Q: The target is a cytoplasmic protein, or possibly one domain of it, and the binder is a nanobody, numbered sequentially along its chain.

Target: MDYNYSDELKTRLRRIEGQVRGVLRLMDEGQSCKDVVSQLSAVRNASDKAIAQIVAENLQRCILEEQEAGGDTDKFVKEAIQLLVKSR

Starting nanobody: QVQLVESGGGLVQAGGSLRLSCTASGRTDGILFMAWFRQAPGKEREFLATVFWSSGFTYYMDSVKGRFTISRDKGKNTVYLQMDSLKPEDTAVYYCTALHKSDAVYLYWGQGTQVTVSS

Predicted starting complex, target first:
């Protein structure tokens, strides 16, 4: 069974790609450390949201696989759901 | 945007039953799942159960499995939580939540409904 990676997720990833190129551009221009770190922090935050989206879009499949593997499904689900509770 | 309104909370004796309802409105086309959480005084929010909107697949945390039943009525955009064999430890504010595909990075939250189980 294939995992689902939506067009919305891919668009988010393409935006992150552009943001990373932007960070490199700031470095090449010799911009302040504050500006470079601020932009890179935005990349990190966007990447965290992409991770949450991947988990959310595939959650049912992941739960079923964990159950079939005999793993601790409650722990897995609790951790996955916490990503969504903490996202803003 | 999705708005969620819970109802059905109240005071109940230990061993009793209560049914919570939550109706979604707004952009309800695209809800991936709805879920119930609770928060007891002084504790963090606790995930309880979820139902996946399209498939109807349900998952329950072990702490409530066998006592709580989540169900949905797609026509009414409503999720239910049937709570049986209630214990004083179930006293909490119960929250309805939803994940929407267009904004799949965080949950929409209702206002919460108080459930109090007296011994």
């Amino acid at each position: 069974m294939d995992y689902n990676y939506s067009d919305e997720l891919k668009t988010r990833l393409r935006r992150i790609e552009g943001q990373v190129r932007g960070v490199l551009r700031l470095m090449d221009e010799g911009q302040s450390c504050k500006d470079v770190v601020s932009q890179l922090s935005a990349v990190r935050n966007a990447s965290d949201k992409a991770i949450a989206q991947i988990v959310a879009e595939n959650l049912q499949r992941c739960i079923l696989e964990e159950q079939e593997a005999g793993g601790d499904t409650d722990k897995f689900v609790k951790e996955a759901i916490q990503l969504l509770v903490k996202s803003r | 945007q999705v708005q969620l309104v819970e109802s059905g909370g109240g005071l109940v004796q230990a061993g009793g039953s209560l049914r919570l309802s939550c109706t979604a409105s707004g952009r309800t086309d695209g809800i991936l799942f709805m879920a119930w959480f609770r928060q007891a005084p002084g504790k963090e929010r606790e995930f309880l159960a979820t139902v996946f909107w399209s498939s109807g697949f349900t998952y329950y945390m072990d702490s409530v499995k066998g006592r709580f039943t989540i169900s949905r009525d797609k026509g009414k955009n409503t999720v239910y939580l049937q709570m049986d064999s209630l214990k004083p430890e179930d006293t909490a504010v119960y929250y309805c939540t939803a994940l929407h595909k267009s904004d799949a990075v965080y949950l929409y939250w209702g206002q919460g409904t108080q459930v109090t189980v007296s011994s």

A: Every structure and outcome here is a computer prediction, with no laboratory measurement behind it.

Q: What does the swap Y59→K do in the nanobody's CDR2?

A: It scores below the starting design. Y59 lies against the target's I63, T73, D74 and V77 and hydrogen-bonds to D74, including its backbone. Lysine yields no reliable pose, suggesting that a charge complementary to D74 cannot replace the ring and hydroxyl.

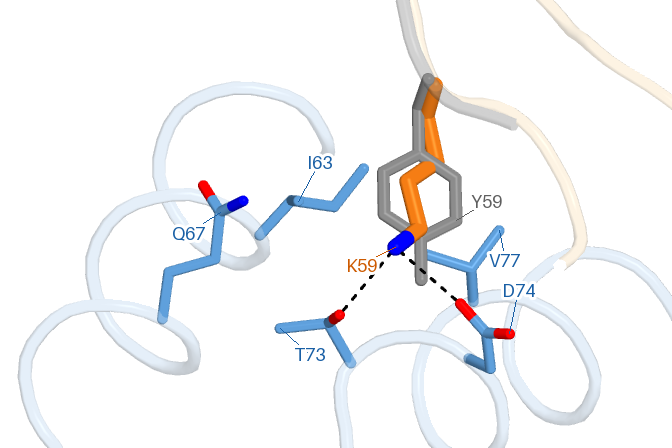
Y59→K near target I63, D74 and V77, with the old side chain gray, the new one orange and target residues blue. Throughout, dashed lines are the polar contacts of just the one model drawn; only those that persist from model to model count as bonds in the text.

Q: How about L32→P/F57→E, in CDR1 and CDR2?

A: Predicted affinity is lower. L32 only grazes the target's A56, whereas F57 covers its Q60, I63 and L64. The variant cannot be placed confidently, and either the rigid proline or a charge beside that greasy patch could be responsible.

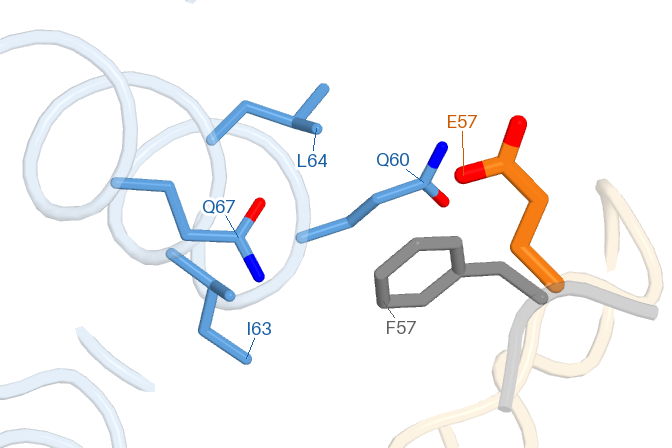
F57→E with target Q60, I63, L64 and Q67.

Q: And F57→K alone?

A: The calculation disfavors it. No dependable pose emerges, plausibly because charged lysine is a poor substitute for a ring over the target's I63 and L64.

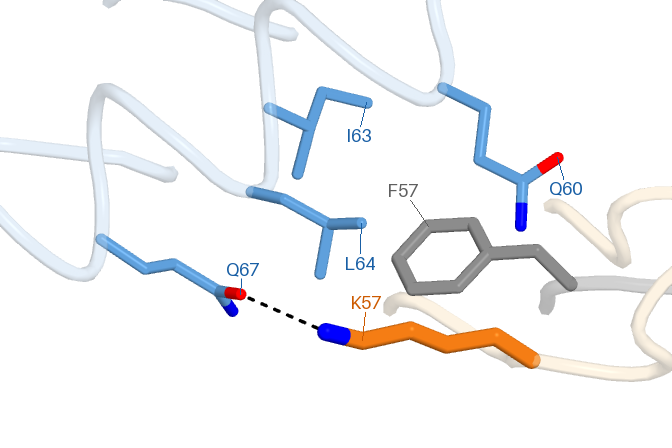
F57→K beside target Q60, I63 and L64.

Q: What happens with Y59→I?

A: Computed binding goes down sharply, and the placement becomes uncertain. Isoleucine is hydrophobic, but it lacks tyrosine's reach and has no hydroxyl to offer the target's D74.

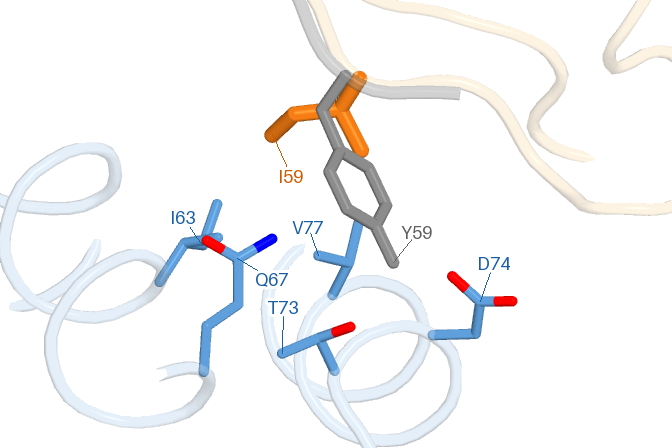
Y59→I with target I63, T73, D74 and V77.

Q: What about F33→W/F57→S, in CDR1 and CDR2?

A: It scores about level with the starting design, which stays the best so far. W33 keeps F33's contacts with the target's L59, I81 and L84 and adds a hydrogen bond to the A56 backbone. S57 trades the ring's packing for a hydrogen bond to Q60. The binder's L32 also reaches E57, and its Y59 bonds to T73. Gains may offset losses, so the ring at 57 is dispensable in at least this combination.

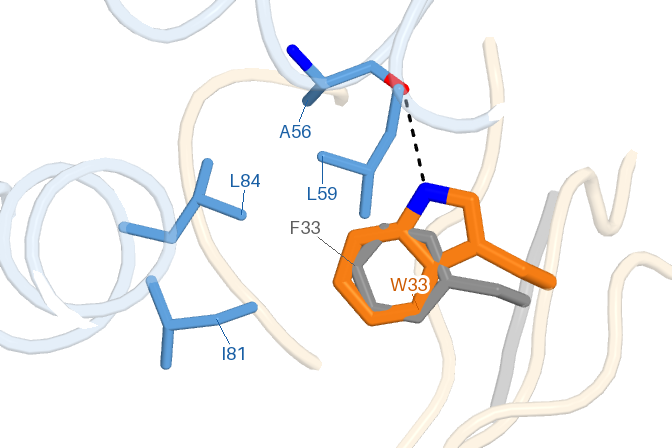
F33→W among target A56, L59, I81 and L84.

Q: How does F52→I/F57→N fare, both in CDR2?

A: Predicted affinity is much lower. F52 rests on the target's L59, Q60 and I63, next to F57. Removing both rings probably leaves too little cover for this helix, but without a trustworthy pose the swaps cannot be judged separately.

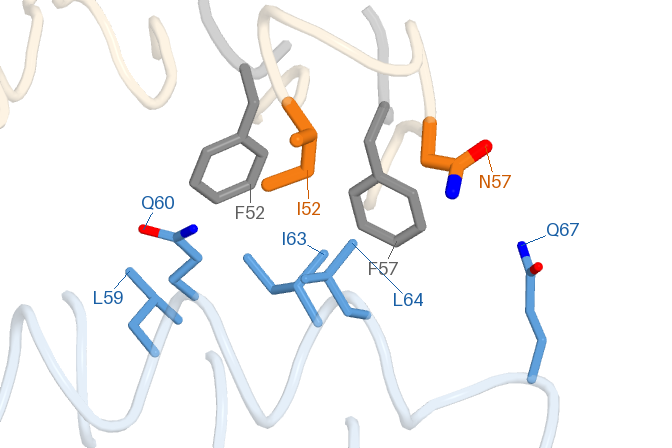
F52→I/F57→N along target L59, Q60, I63 and L64.

Q: And Y59→M?

A: It is predicted to diminish binding, and no convincing pose forms. Flexible methionine, like lysine and isoleucine, seems unable to match tyrosine's combination of flat packing and hydrogen bonding to the target's D74.

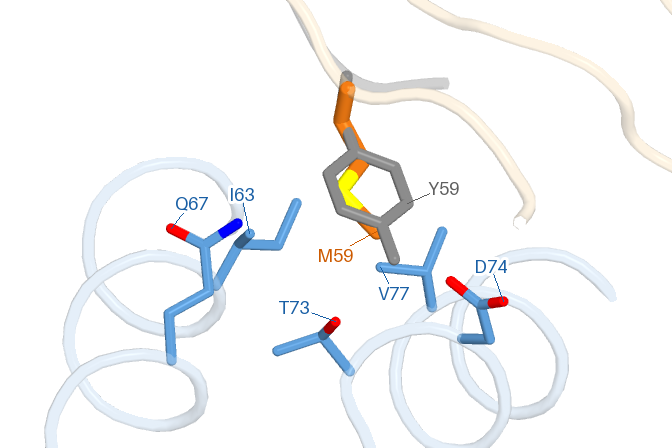
Y59→M near target I63, D74 and V77.

Q: What comes of D103→N/L107→I in CDR3?

A: The calculation strongly favors it, making it the best design so far. D103 has no stable contact, while N103 makes a backbone hydrogen bond with the target's R12. The swap at 107 moves its packing from L84 to V85. The binder's K101 gains salt bridges to E8 and E57, and its L32 settles on A56, though V105 leaves K49. Removing a negative charge may help the loop sit near those glutamates, but neither swap is tested alone.

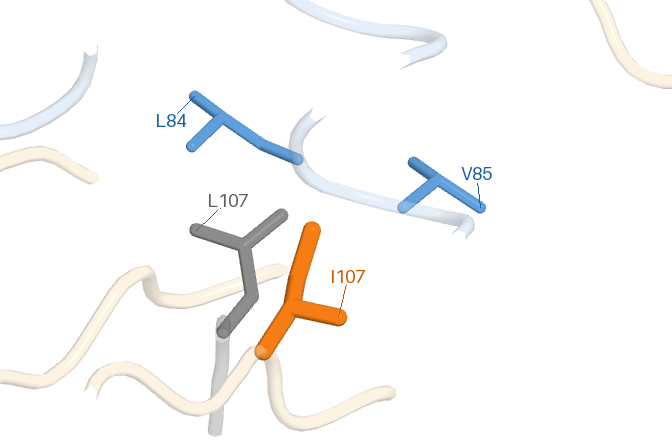
L107→I beside target L84 and V85.

Q: With that pair carried forward, what does L32→D do?

A: Computed binding goes down. Aspartate hardly reaches the target's A56, where leucine packs, and the binder's K101 loses its salt bridges to E8 and E57. An acid probably suits this nonpolar contact poorly, especially with E57 next door.

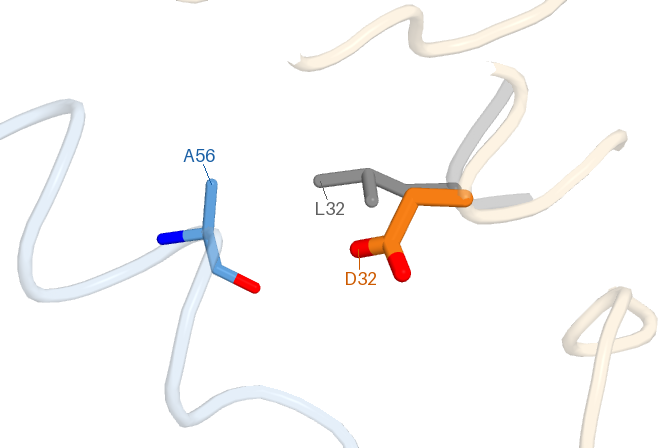
L32→D next to target A56.

Q: What about F33→Y/A104→L, in CDR1 and CDR3?

A: It scores far below the best design so far. F33 sits on the target's hydrophobic L59, I81 and L84, and A104 just brushes R12. A buried hydroxyl or a bulky leucine near arginine might be costly, but there is no reliable pose to show which.

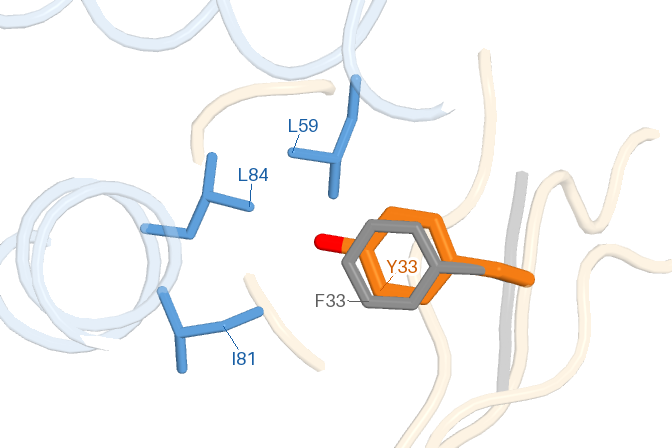
F33→Y with target L59, I81 and L84.

Q: And L32→E/L99→V, in the same loops?

A: Predicted affinity is lower. L32 packs against the target's A56, and L99 against A56 and L84, whereas their replacements only skim A56. The nanobody shifts, and its K101 loses the salt bridge to E8. Both the added acid and the shorter valine could contribute.

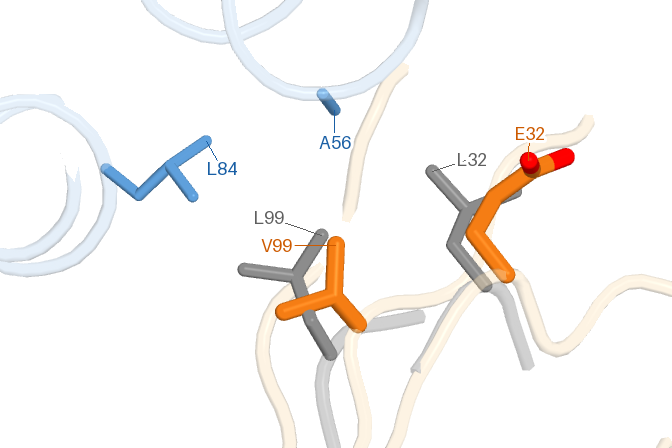
L32→E/L99→V near target A56 and L84.

Q: How does F52→Y/K101→T do, in CDR2 and CDR3?

A: The calculation strongly disfavors it, and the pose is uncertain. Threonine cannot form K101's salt bridges to the target's E8 and E57, while tyrosine adds a hydroxyl where F52 meets L59, Q60 and I63. Their separate effects are unknown.

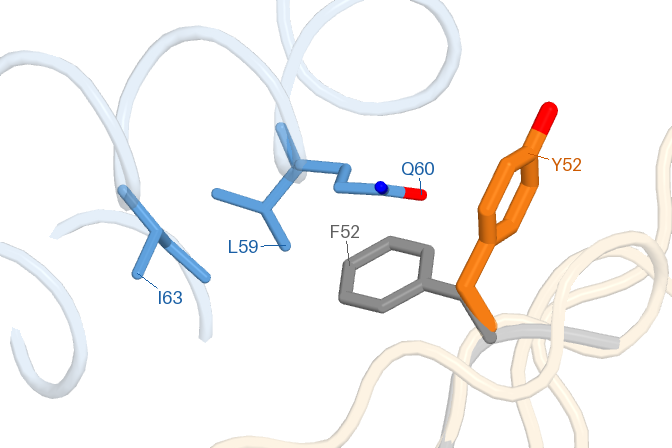
F52→Y with target L59, Q60 and I63, the variant overlaid on the earlier design's pose.

Q: What does A104→N do by itself?

A: It is predicted to boost binding and becomes the best design so far. Alanine scarcely meets the target's R12, but asparagine hydrogen-bonds to it. A neutral amide is a natural acceptor for arginine, which likely explains the gain.

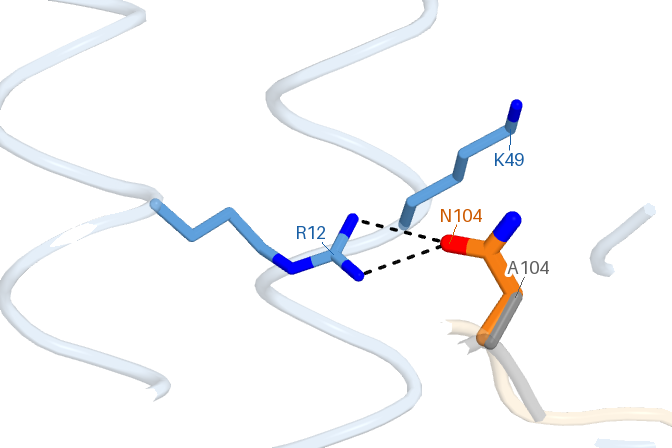
A104→N with target R12 and K49.

Q: Keeping N104, what about S55→T/L99→F, in CDR2 and CDR3?

A: Computed binding goes up, so both swaps are carried forward. T55 keeps serine's hydrogen bond to the target's Q60 and adds packing against it. Where L99 touches A56 and L84, F99 covers I81 and L84, taking over contacts from the binder's F33. The binder's I107 gains L84, while its K101 loses packing on E57 and nears the like-charged R12. Fuller packing may outweigh those costs, though the credit cannot be divided.

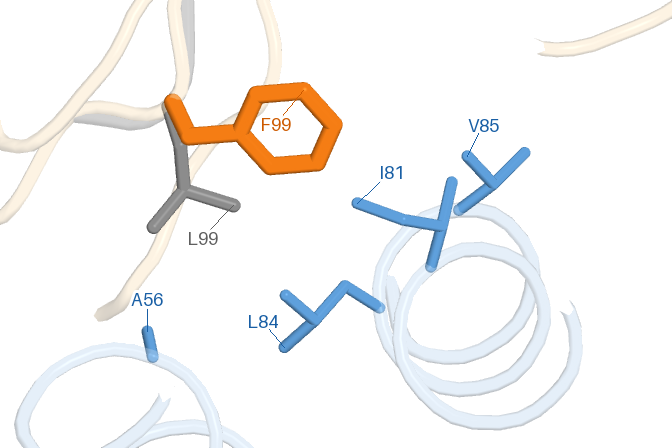
L99→F among target A56, I81, L84 and V85.

Q: And F33→V/F52→W?

A: Predicted affinity is far lower. V33 loses F33's hold on the target's A56 and L59, while W52 meets the same L59, Q60 and I63 as F52. The binder's T55 stops packing on Q60 and its K101 on Q53, although Y59 gains hydrogen bonds to T73. A gap at 33 is a plausible cause, but tryptophan's bulk may matter too.

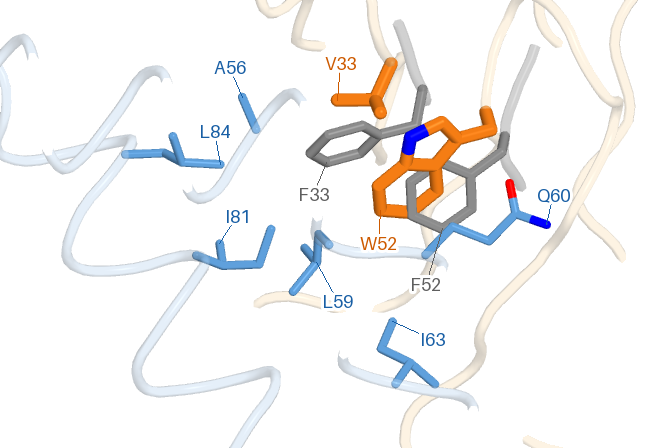
F33→V/F52→W with target A56, L59, Q60, I63, I81 and L84.

Q: What happens with L32→F/S102→W, in CDR1 and CDR3?

A: It scores below the best design so far. F32 extends from the target's A56 to E57, and W102, like serine, only grazes E8. The binder's F33 regains I81 and L84, and its K101 forms a salt bridge to E57. These apparent gains do not explain the outcome.

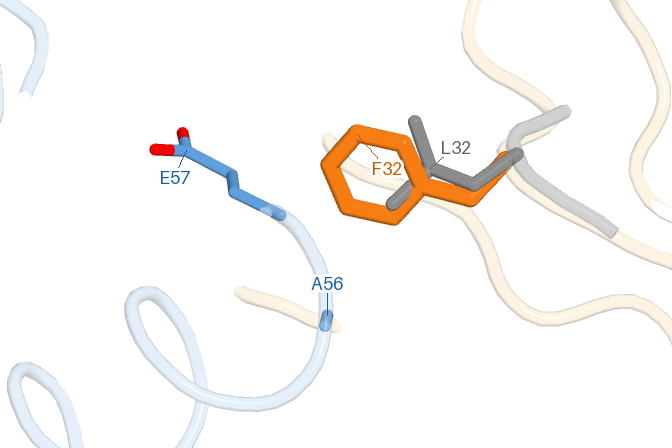
L32→F beside target A56 and E57.

Q: How about F33→L?

A: The calculation disfavors it. Phenylalanine packs against the target's A56 and L59, but leucine makes only glancing contact with L59. It seems too small for the site, even though the binder's K101 no longer sits close to R12.

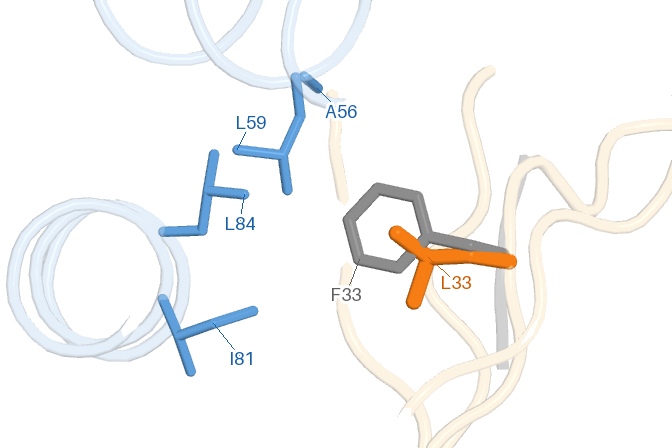
F33→L with target A56, L59, I81 and L84.

Q: Which design is best overall?

A: The one carrying S55→T/L99→F/D103→N/A104→N/L107→I. It scores far above the start, with a moderately confident predicted interface.

Its sequence: QVQLVESGGGLVQAGGSLRLSCTASGRTDGILFMAWFRQAPGKEREFLATVFWSTGFTYYMDSVKGRFTISRDKGKNTVYLQMDSLKPEDTAVYYCTAFHKSNNVYIYWGQGTQVTVSS

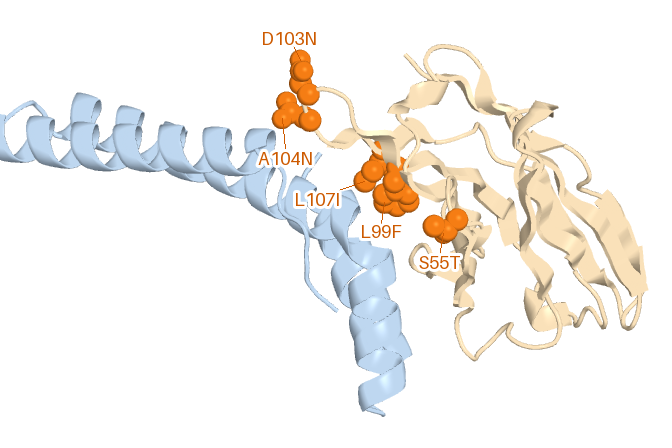
The whole final complex, with the target pale blue, the binder pale orange and side chains that differ from the start as orange spheres.

Q: What does this target want from a binder?

A: The predictions favor broad hydrophobic cover of its helices. The binder's F33, F52 and F57 span the target's A56, L59, Q60, I63 and L64. Its F99 and I107, with the untested framework residues F37, F47 and W109, cover V77, I81, L84 and V85. Position 59 does best with tyrosine, which both packs and hydrogen-bonds to the target's D74.

Around that core, the predictions favor leucine at binder position 32 and well-placed polar partners: T55 for the target's Q60, K101 for E8, and N103 and N104 for R12. Of the retained swaps, only N104 shows its benefit in isolation.

They argue against acids at binder position 32, charges at 57, smaller aliphatic side chains at 33, and lysine, isoleucine or methionine at 59. Extra bulk and extra contacts do not by themselves raise predicted affinity.